The target was a replication protein from an Omnitrophica bacterium, or possibly one domain of it. The binding site spanned helices, strands and loops, forming a lysine-rich surface with scattered hydrophobic and acidic side chains. The binder was a nanobody. Every structure and outcome here was computed, and none was measured at the bench.

Target sequence: MKKLSGIPVPFLFAMHDLRANPQVEDGYVQIANELMDAIISYPFKNSELKIVLTIIRKTYGWKKKKDRLSFSQISKLSRVSIRHTKRVIKNLVLDNVILKEKIANNNILGLNKDYYSWSLWKTLNPGDRIVTGKVSDSALQR

Starting nanobody: EVQLVESGGGVVQPGGSLRLSCVASRIIYSLPSVAWYRQTPGNQRDWLATINIYDATNYADSVKGRFTVSRDNAKNTVYLQMNSLRPEDTALYYCRDLLNDYWGQGTLVTVSS

Predicted starting complex, target first:
């Protein structure tokens, strides 16, 4: 990096980045628009949404729909305390938003993509349940 | 690979009852979240009811109060008890392992006089 003599350079020493510029070529999470719209519409509390997004990132971010995920791993990634993470995941499973299976001593977690079955889905106003991807993208499902 | 097998479908009169069963083709540690769906000709499969690993249940409005989902862990079987059946309940009924995305082949329920 070239410097001019006599210029203070605290900004030029920002050896990490001058800007953020995420590119899909560097990796992305592939999720159906209809499912994303459902996540946006559902009345998640803040910690619930953070944990749902963490699970999506660790599943759909690796082109999977489920994976082995520990509560401590989710806690670290979501920045939610371990005690609160356990409570939130249990509540998300009770609400049928997150699916859980135990295989041996491991928890397998994934997002339930059938959002009609999420416990609070039917309590939304009809206008809040409009999912834009369903009209055009649903042609691929028949 | 796991296959799910539905059974218990048949022909009943309006107001009648049926109990459907869903069993995995091999012994597994437990059935996780299982949901019931039904399909009429020309339509997609509609969600009806779910039972999860904690035995919490949830129902679509169209069947709430008439249908009950339950589980017998000793038999590794999930049931759908259908009461007060109506002609519009005529459909092919499927169970689904939600986490693994396995479907059964379906069992036909016909409600007619």
């Amino acid at each position: 990096m070239k410097k001019l003599s006599g210029i203070p350079v605290p900004f030029l020493f920002a050896m990490h980045d001058l800007r953020a510029n995420p590119q899909v070529e560097d990796g992305y999470v592939q999720i159906a628009n209809e499912l994303m719209d459902a996540i946006i519409s559902y009345p998640f509390k803040n910690s619930e949404l953070k944990i749902v997004l963490t699970i999506i990132r660790k599943t759909y971010g690796w082109k999977k729909k489920k994976d082995r995920l520990s509560f401590s791993q989710i806690s670290k990634l979501s920045r939610v305390s371990i005690r609160h993470t356990k409570r939130v995941i249990k509540n998300l499973v009770l609400d049928n938003v997150i699916l859980k299976e135990k295989i041996a001593n491991n928890n397998i977690l994934g997002l339930n993509k059938d959002y009609y079955s999420w416990s609070l889905w039917k309590t939304l106003n009809p206008g809040d349940r409009i999912v834009t991807g369903k009209v055009s993208d649903s042609a691929l499902q028949r | 690979e796991v296959q799910l097998v539905e059974s218990g479908g048949g022909v009943v009169q309006p107001g009648g009852s049926l109990r459907l069963s869903c069993v995995a083709s091999r012994i597994i540690y437990s059935l996780p979240s299982v949901a019931w769906y039904r399909q009429t000709p020309g339509n997609q499969r509609d969600w009806l009811a779910t039972i999860n690993i904690y035995d919490a249940t949830n129902y679509a409005d169209s069947v709430k109060g008439r249908f009950t989902v339950s589980r017998d862990n000793a038999k590794n079987t999930v049931y759908l008890q259908m009461n007060s059946l109506r002609p519009e309940d005529t459909a092919l009924y499927y169970c689904r392992d939600l986490l693994n995305d396995y479907w059964g082949q379906g069992t036909l329920v016909t409600v007619s006089s």

Residues are numbered sequentially along each chain, without an antibody scheme. At the start, the nanobody's CDR2 loop lay against target Lys90, Val93 and Leu94, while CDR3 met the strand carrying target Leu99 and Glu101. Each mutant was made from the best design so far, called the reference, and compared with it.

The first mutant combined Ile53Phe and Tyr54Leu in CDR2. Ile53 had only grazed the target, whereas Tyr54 rested on target Lys90, Val93 and Leu94 and hydrogen-bonded to Lys100. Predicted binding went sharply down, and no reliable bound arrangement emerged. Leucine cannot make that hydrogen bond, though the added bulk at 53 could also have been responsible.

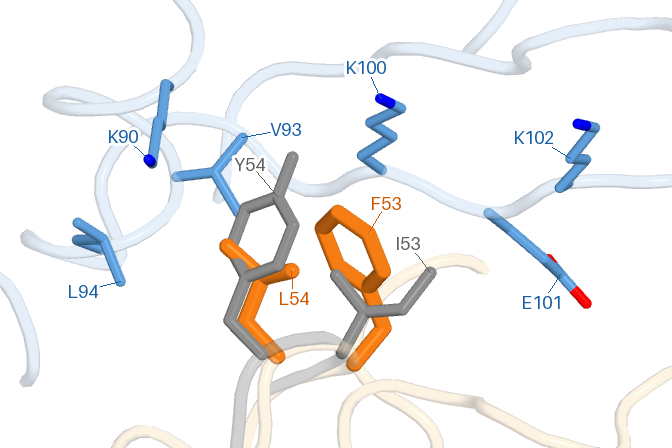
Binder mutations Tyr54Leu and Ile53Phe near target Lys90, Val93 and Lys100, with old side chains gray, new ones orange and target residues blue. In every panel, a dashed line is a polar contact in that particular model; the text counts only contacts that most of the models share.

Next came Pro32Lys in CDR1 with Arg96Glu and Leu99Glu in CDR3. Pro32 had touched target Glu101, Arg96 sat near target Lys113, and binder Leu99 nestled among target Lys66, Leu99, Glu101 and Ile108. Modelled binding weakened greatly, leaving the nanobody's placement uncertain. Putting a charge into the partly hydrophobic niche at binder position 99 was one plausible cost.

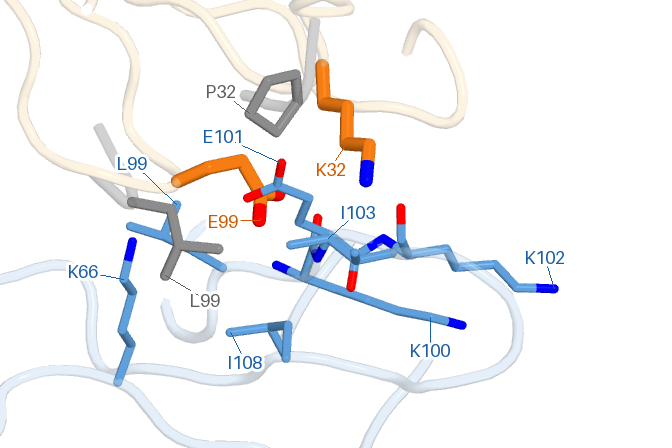
Leu99Glu and Pro32Lys, laid onto the earlier pose, near target Leu99, Glu101 and Ile108.

Ile53Gly removed a lightly engaged CDR2 side chain, while Leu98Ile reshaped a CDR3 residue lying against target Leu99. For this pair, computed binding was far lower. Gly53 made a backbone hydrogen bond with target Lys100 and Ile98 kept its contact, but the nanobody shifted. Despite some new contacts, it lost packing against target Lys90, Leu94 and Ile108, which may have outweighed them.

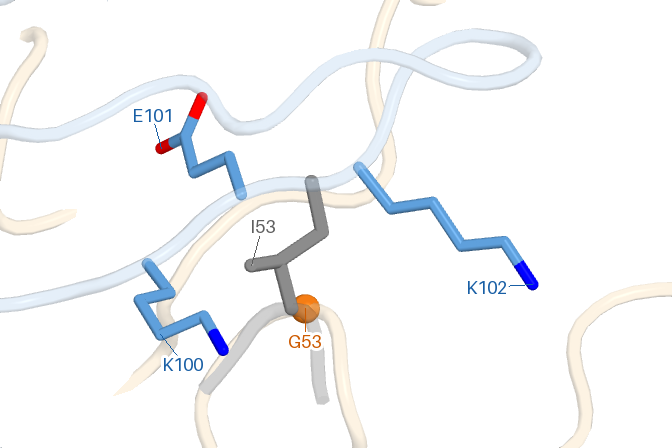
Ile53Gly beside target Lys100, Glu101 and Lys102, with the old binder laid onto the new pose.

Ser33Val changed a CDR1 residue that brushed target Leu99, and Leu99Met changed the CDR3 residue beside target Ile108. When both were introduced, predicted binding improved, and this became the reference. Val33 stayed peripheral, while Met99 fitted against target Leu99, Lys100, Glu101 and Ile108 and hydrogen-bonded through its backbone to Lys66. Flexible methionine may have suited the niche better, but neither mutation was tried alone.

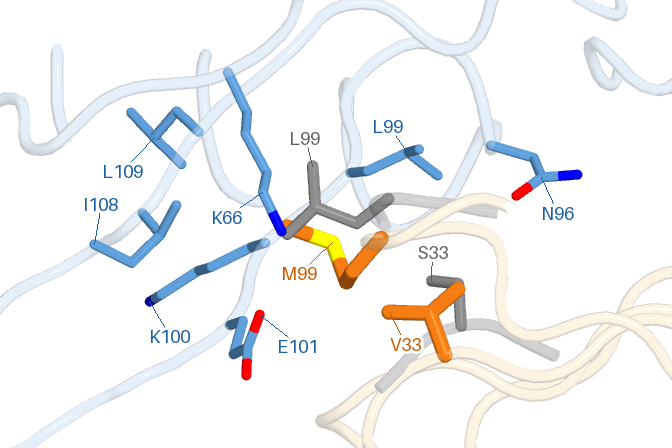
Leu99Met and Ser33Val near target Lys66, Leu99, Glu101 and Ile108.

Pro32Tyr, Ile53Val and Tyr54Ser followed. Pro32 had met target Glu101, Ile53 now lay along target Lys100 to Lys102, and Tyr54 linked target Lys90, Val93 and Lys100. Expected binding dropped steeply, with no dependable model of the complex. Shrinking two neighboring CDR2 side chains may have stripped away packing, although the large ring at 32 was another suspect.

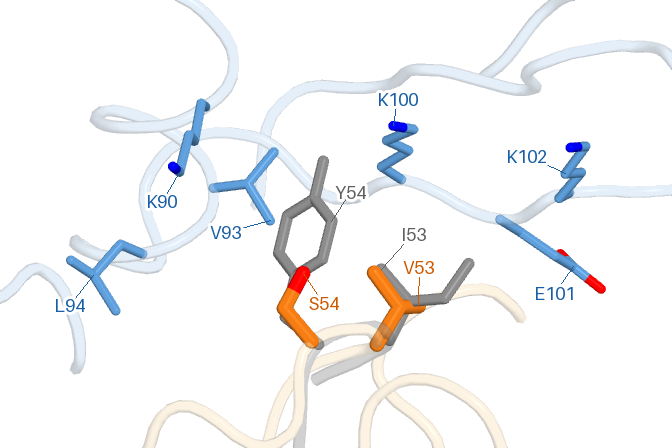
Tyr54Ser and Ile53Val near target Lys90, Val93 and Lys100.

Pro32Ala was paired with Asp101Gly in CDR3. The proline had leaned on target Glu101, and the aspartate only just reached target Lys113. Predicted binding weakened. Ala32 kept the Glu101 contact, while Gly101 made no lasting one. Both mutations allow more backbone freedom, so looser loops or the loss of a negative charge near lysine could explain the result.

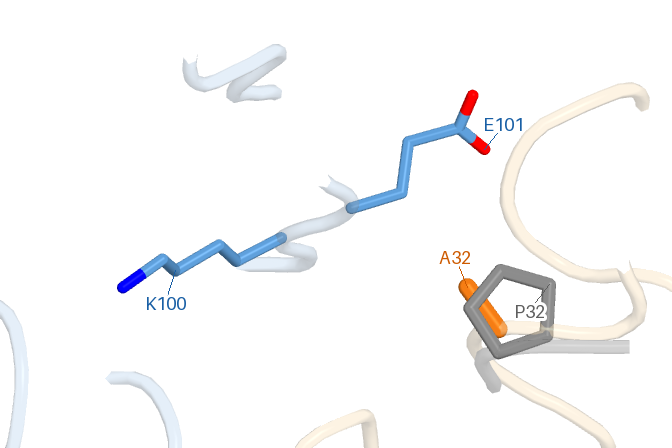
Pro32Ala beside target Lys100 and Glu101.

Thr57Ile altered a CDR2 residue with no consistent target contact. Modelled binding was higher, and the mutation was carried forward. Ile57 did not engage the target either, but its neighbor Asn58 gained packing against target Asn96. The benefit was probably indirect, perhaps through the way this stretch of CDR2 settled.

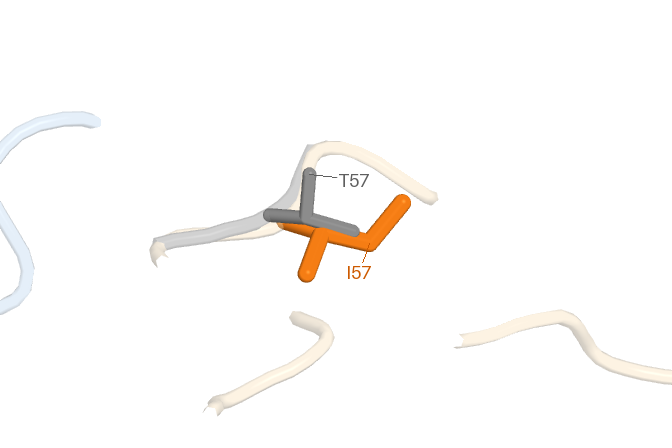
Thr57Ile on the binder, with no target residue close enough to draw.

Tyr54Asp, Leu98Tyr and Met99Leu replaced the CDR2 ring on the target helix and both CDR3 side chains touching target Leu99. With these in the reference, predicted binding declined severely, and the nanobody could not be placed with confidence. Disturbing both packing patches at once was probably too much, but the blame could not be divided.

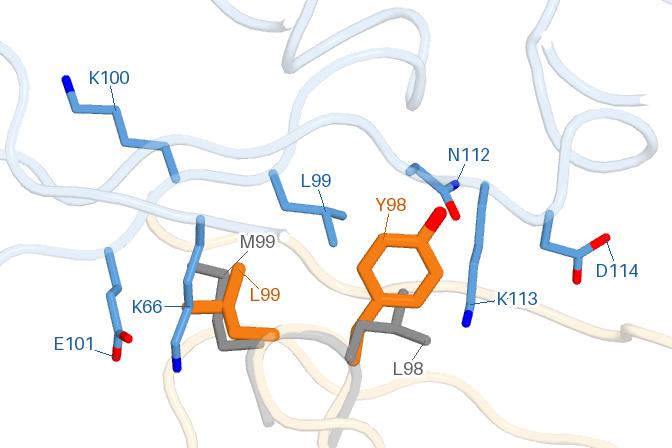
Met99Leu and Leu98Tyr, laid onto the earlier pose, near target Lys66, Leu99 and Asn112.

Tyr29Ser removed a CDR1 ring that had no stable hold on the target. Computed binding was essentially flat, and the reference stayed. Serine made no regular contact either, suggesting that the ring had contributed little.

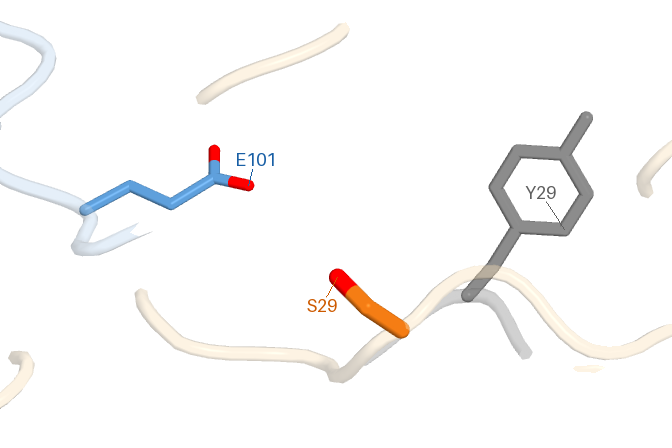
Tyr29Ser shown with target Glu101.

Asp55Asn, at a CDR2 position out of contact, came with Leu98Gln and Met99Leu, whose old side chains both pressed on target Leu99. Predicted binding weakened greatly. Gln98 still touched that leucine and added a hydrogen bond to target Asn112, while binder Leu99 lacked methionine's contact with target Lys100 and the backbone bond to Lys66. The new polar contact may not have repaid the loss of hydrophobic fit.

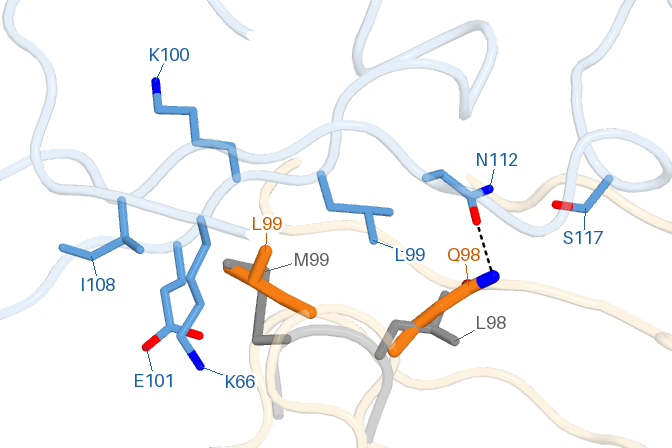
Met99Leu and Leu98Gln near target Lys66, Leu99 and Asn112.

Tyr29Ser and Asp55Asn were then combined, at two positions without persistent contacts. Expected binding was about steady, so neither was kept. Both new residues remained uninvolved, but the pose shifted: binder Ser30 and Val33 gained hydrogen bonds, while Pro32 lost its packing and Met99 its backbone bond. Those exchanges may have cancelled out. The result also pointed to the CDR3 mutations as the previous mutant's problem.

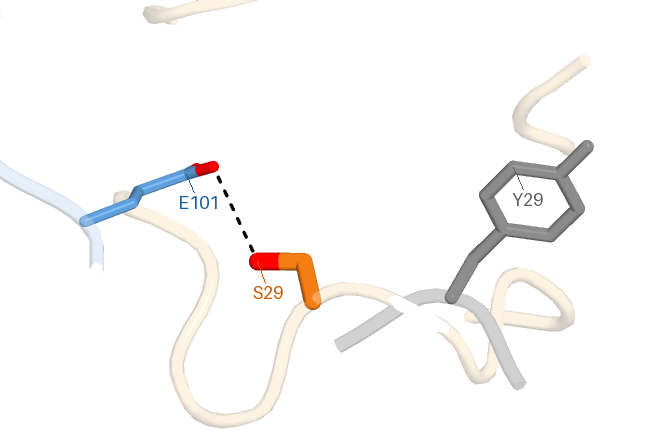
Tyr29Ser and target Glu101, with the old binder laid onto the new pose.

Pro32Gln, Tyr54Phe and Asp101Leu changed one residue in each CDR. Pro32 had rested against target Glu101, Tyr54 lay on the helix and hydrogen-bonded to target Lys100, and in this reference Asp101 formed a salt bridge with target Lys113. When the three were introduced, modelled binding declined sharply, and no trustworthy complex was found. Phenylalanine lacks tyrosine's hydroxyl and leucine has no charge, so the loss of two polar links to target lysines was a plausible cause, though replacing the proline may also have mattered.

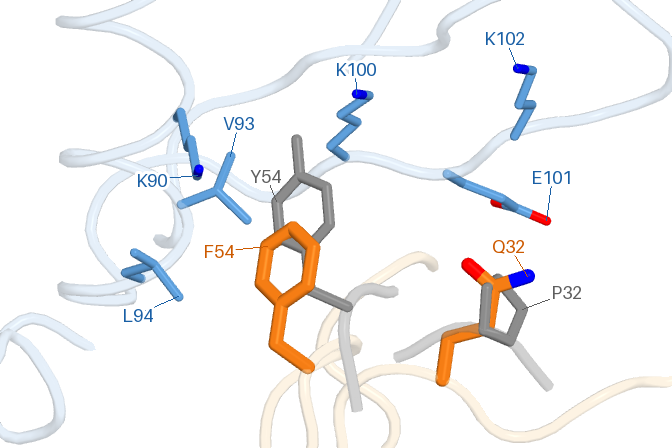
Tyr54Phe and Pro32Gln near target Lys90, Val93, Lys100 and Glu101.

Another mutant joined Tyr29Ser and Ser30Lys, both at noncontacting CDR1 positions, with Arg96Val, whose arginine had skimmed target Lys113 and Asp114. Predicted binding went up, giving a new reference. Ser29 lightly touched target Glu101 and Lys102, while Lys30 and Val96 made no firm contact. Binder Ile28 now reached target Ile103, and the Val33 backbone bonded to target Glu101 as Pro32 let go. A resettled CDR1, or less positive charge near target Lys113, may have helped. Tyr29Ser alone had not been enough.

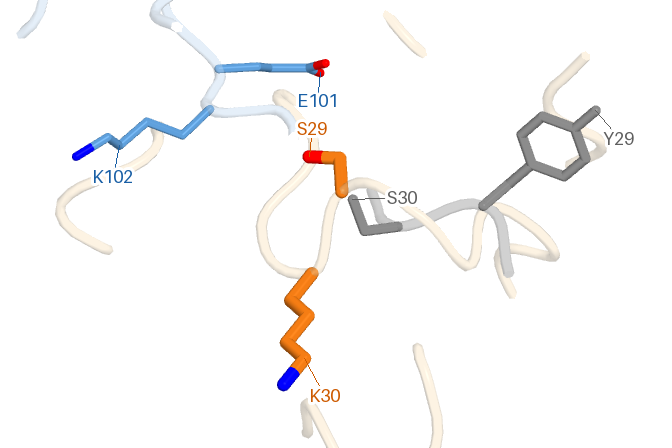
Tyr29Ser and Ser30Lys near target Glu101 and Lys102, with the old binder laid onto the new pose.

Tyr54Met and Leu98Phe took a ring out of CDR2 and put one into CDR3. Tyr54 had contacted target Lys90, Val93 and Lys100, and Leu98 had sat against target Leu99. Computed binding weakened drastically, and the nanobody's position could not be pinned down. Methionine probably could not stand in for tyrosine's flat face and hydroxyl, and phenylalanine may have been too bulky at 98.

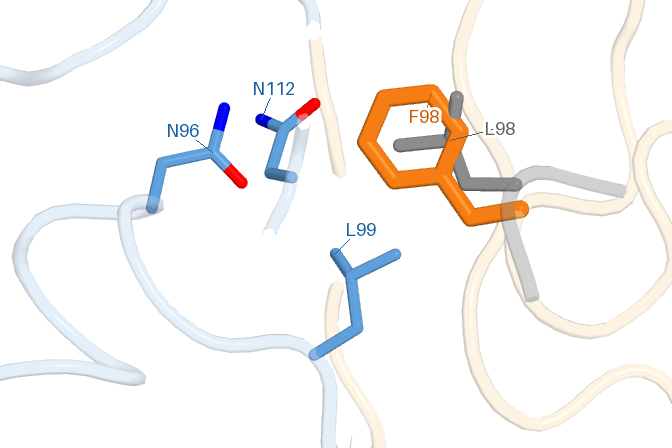
Leu98Phe, laid onto the earlier pose, near target Asn96, Leu99 and Asn112.

Tyr54Trp, on its own, enlarged the ring that lay on target Lys90 and Val93 and whose hydroxyl reached toward Lys100. For this mutant, predicted binding was lower. Trp54 kept the helix packing and extended it to target Leu94, but made no hydrogen bond to Lys100. Binder Ile28 and Ile53 also lost their packing on target Ile103 and Lys100, respectively. The extra aromatic surface apparently did not make up for those losses.

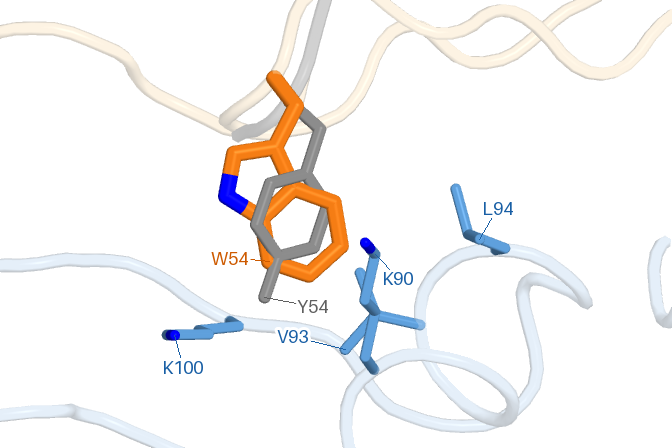
Tyr54Trp beside target Lys90, Val93, Leu94 and Lys100.

Ser29Lys came with Leu98Phe and Asn100Ile. Ser29 had grazed target Glu101 and Lys102, while in CDR3, Leu98 met target Leu99 and Asn100 hydrogen-bonded to target Lys66. With all three introduced, expected binding declined steeply, and the bound arrangement was too uncertain to read. Crowding at 98 was again a suspect, along with losing the polar side chain at 100 and placing a positive charge near target Lys102.

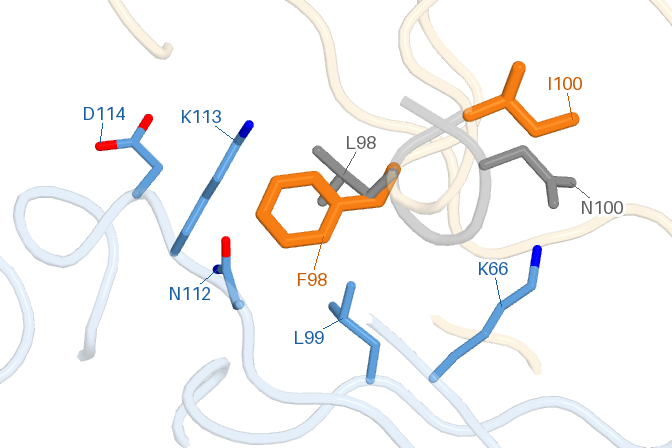
Leu98Phe and Asn100Ile, laid onto the earlier pose, near target Lys66, Leu99 and Asn112.

Tyr54Glu put an acid in place of the tyrosine that bridged target Lys90, Val93 and Lys100. Predicted binding went far down. Glu54 formed a salt bridge with target Lys100 but no longer packed against the helix, and CDR1 lost the contacts made by Ile28 and the Val33 backbone. Since this was a single mutation, it suggested that a matching charge was worth much less here than a ring covering the helix.

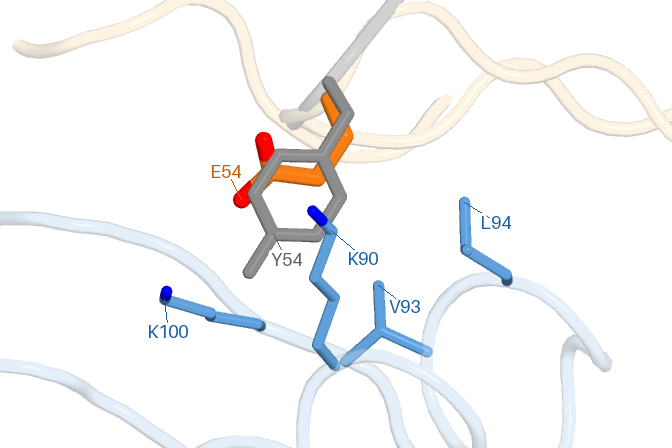
Tyr54Glu beside target Lys90, Val93, Leu94 and Lys100.

The best design overall carried Tyr29Ser, Ser30Lys, Ser33Val, Thr57Ile, Arg96Val and Leu99Met. It was predicted to bind far better than the starting nanobody, and its interface was modelled with confidence.

Final nanobody: EVQLVESGGGVVQPGGSLRLSCVASRIISKLPVVAWYRQTPGNQRDWLATINIYDAINYADSVKGRFTVSRDNAKNTVYLQMNSLRPEDTALYYCVDLMNDYWGQGTLVTVSS

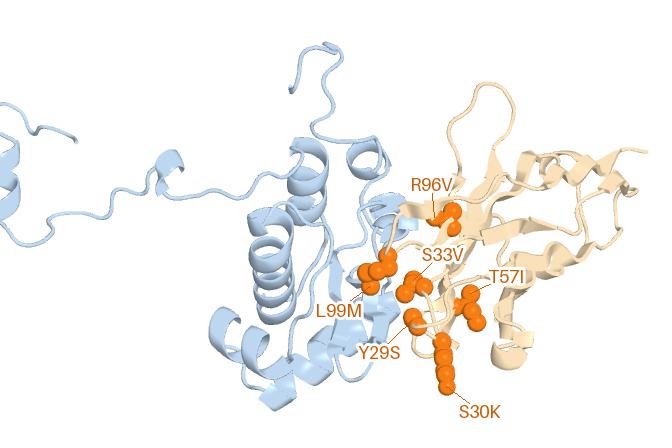
The whole final complex, with the target pale blue, the binder pale orange and the side chains that differ from the start as orange spheres.

Against this target, the predictions favored two packing patches edged with polar contacts. In CDR2, they favored tyrosine at binder position 54, with a ring for target Lys90 and Val93 and a hydroxyl for Lys100, next to Ile53 along the target strand. In CDR3, they favored nonaromatic, hydrophobic side chains, with Leu98 on target Leu99 and Met99 reaching Ile108, although neither position was ever mutated alone. Around these, the best design kept binder Asn100 bonded to target Lys66, Asp101 paired with target Lys65 and Lys113, Ile28 on target Ile103 and Asn58 on target Asn96. Framework Tyr37 and Trp47 met target Asp114 and Ser117.

The things to avoid were replacing binder Tyr54 or Leu98 and giving up packing for a new salt bridge or hydrogen bond, however inviting the target's lysines looked. Every mutant that changed binder Pro32, Ile53 or Asp101 was also predicted to bind worse, though always with other mutations present. The predictions left more room at the edge of the interface, at binder positions such as 29, 30, 57 and 96, provided both packing patches stayed intact.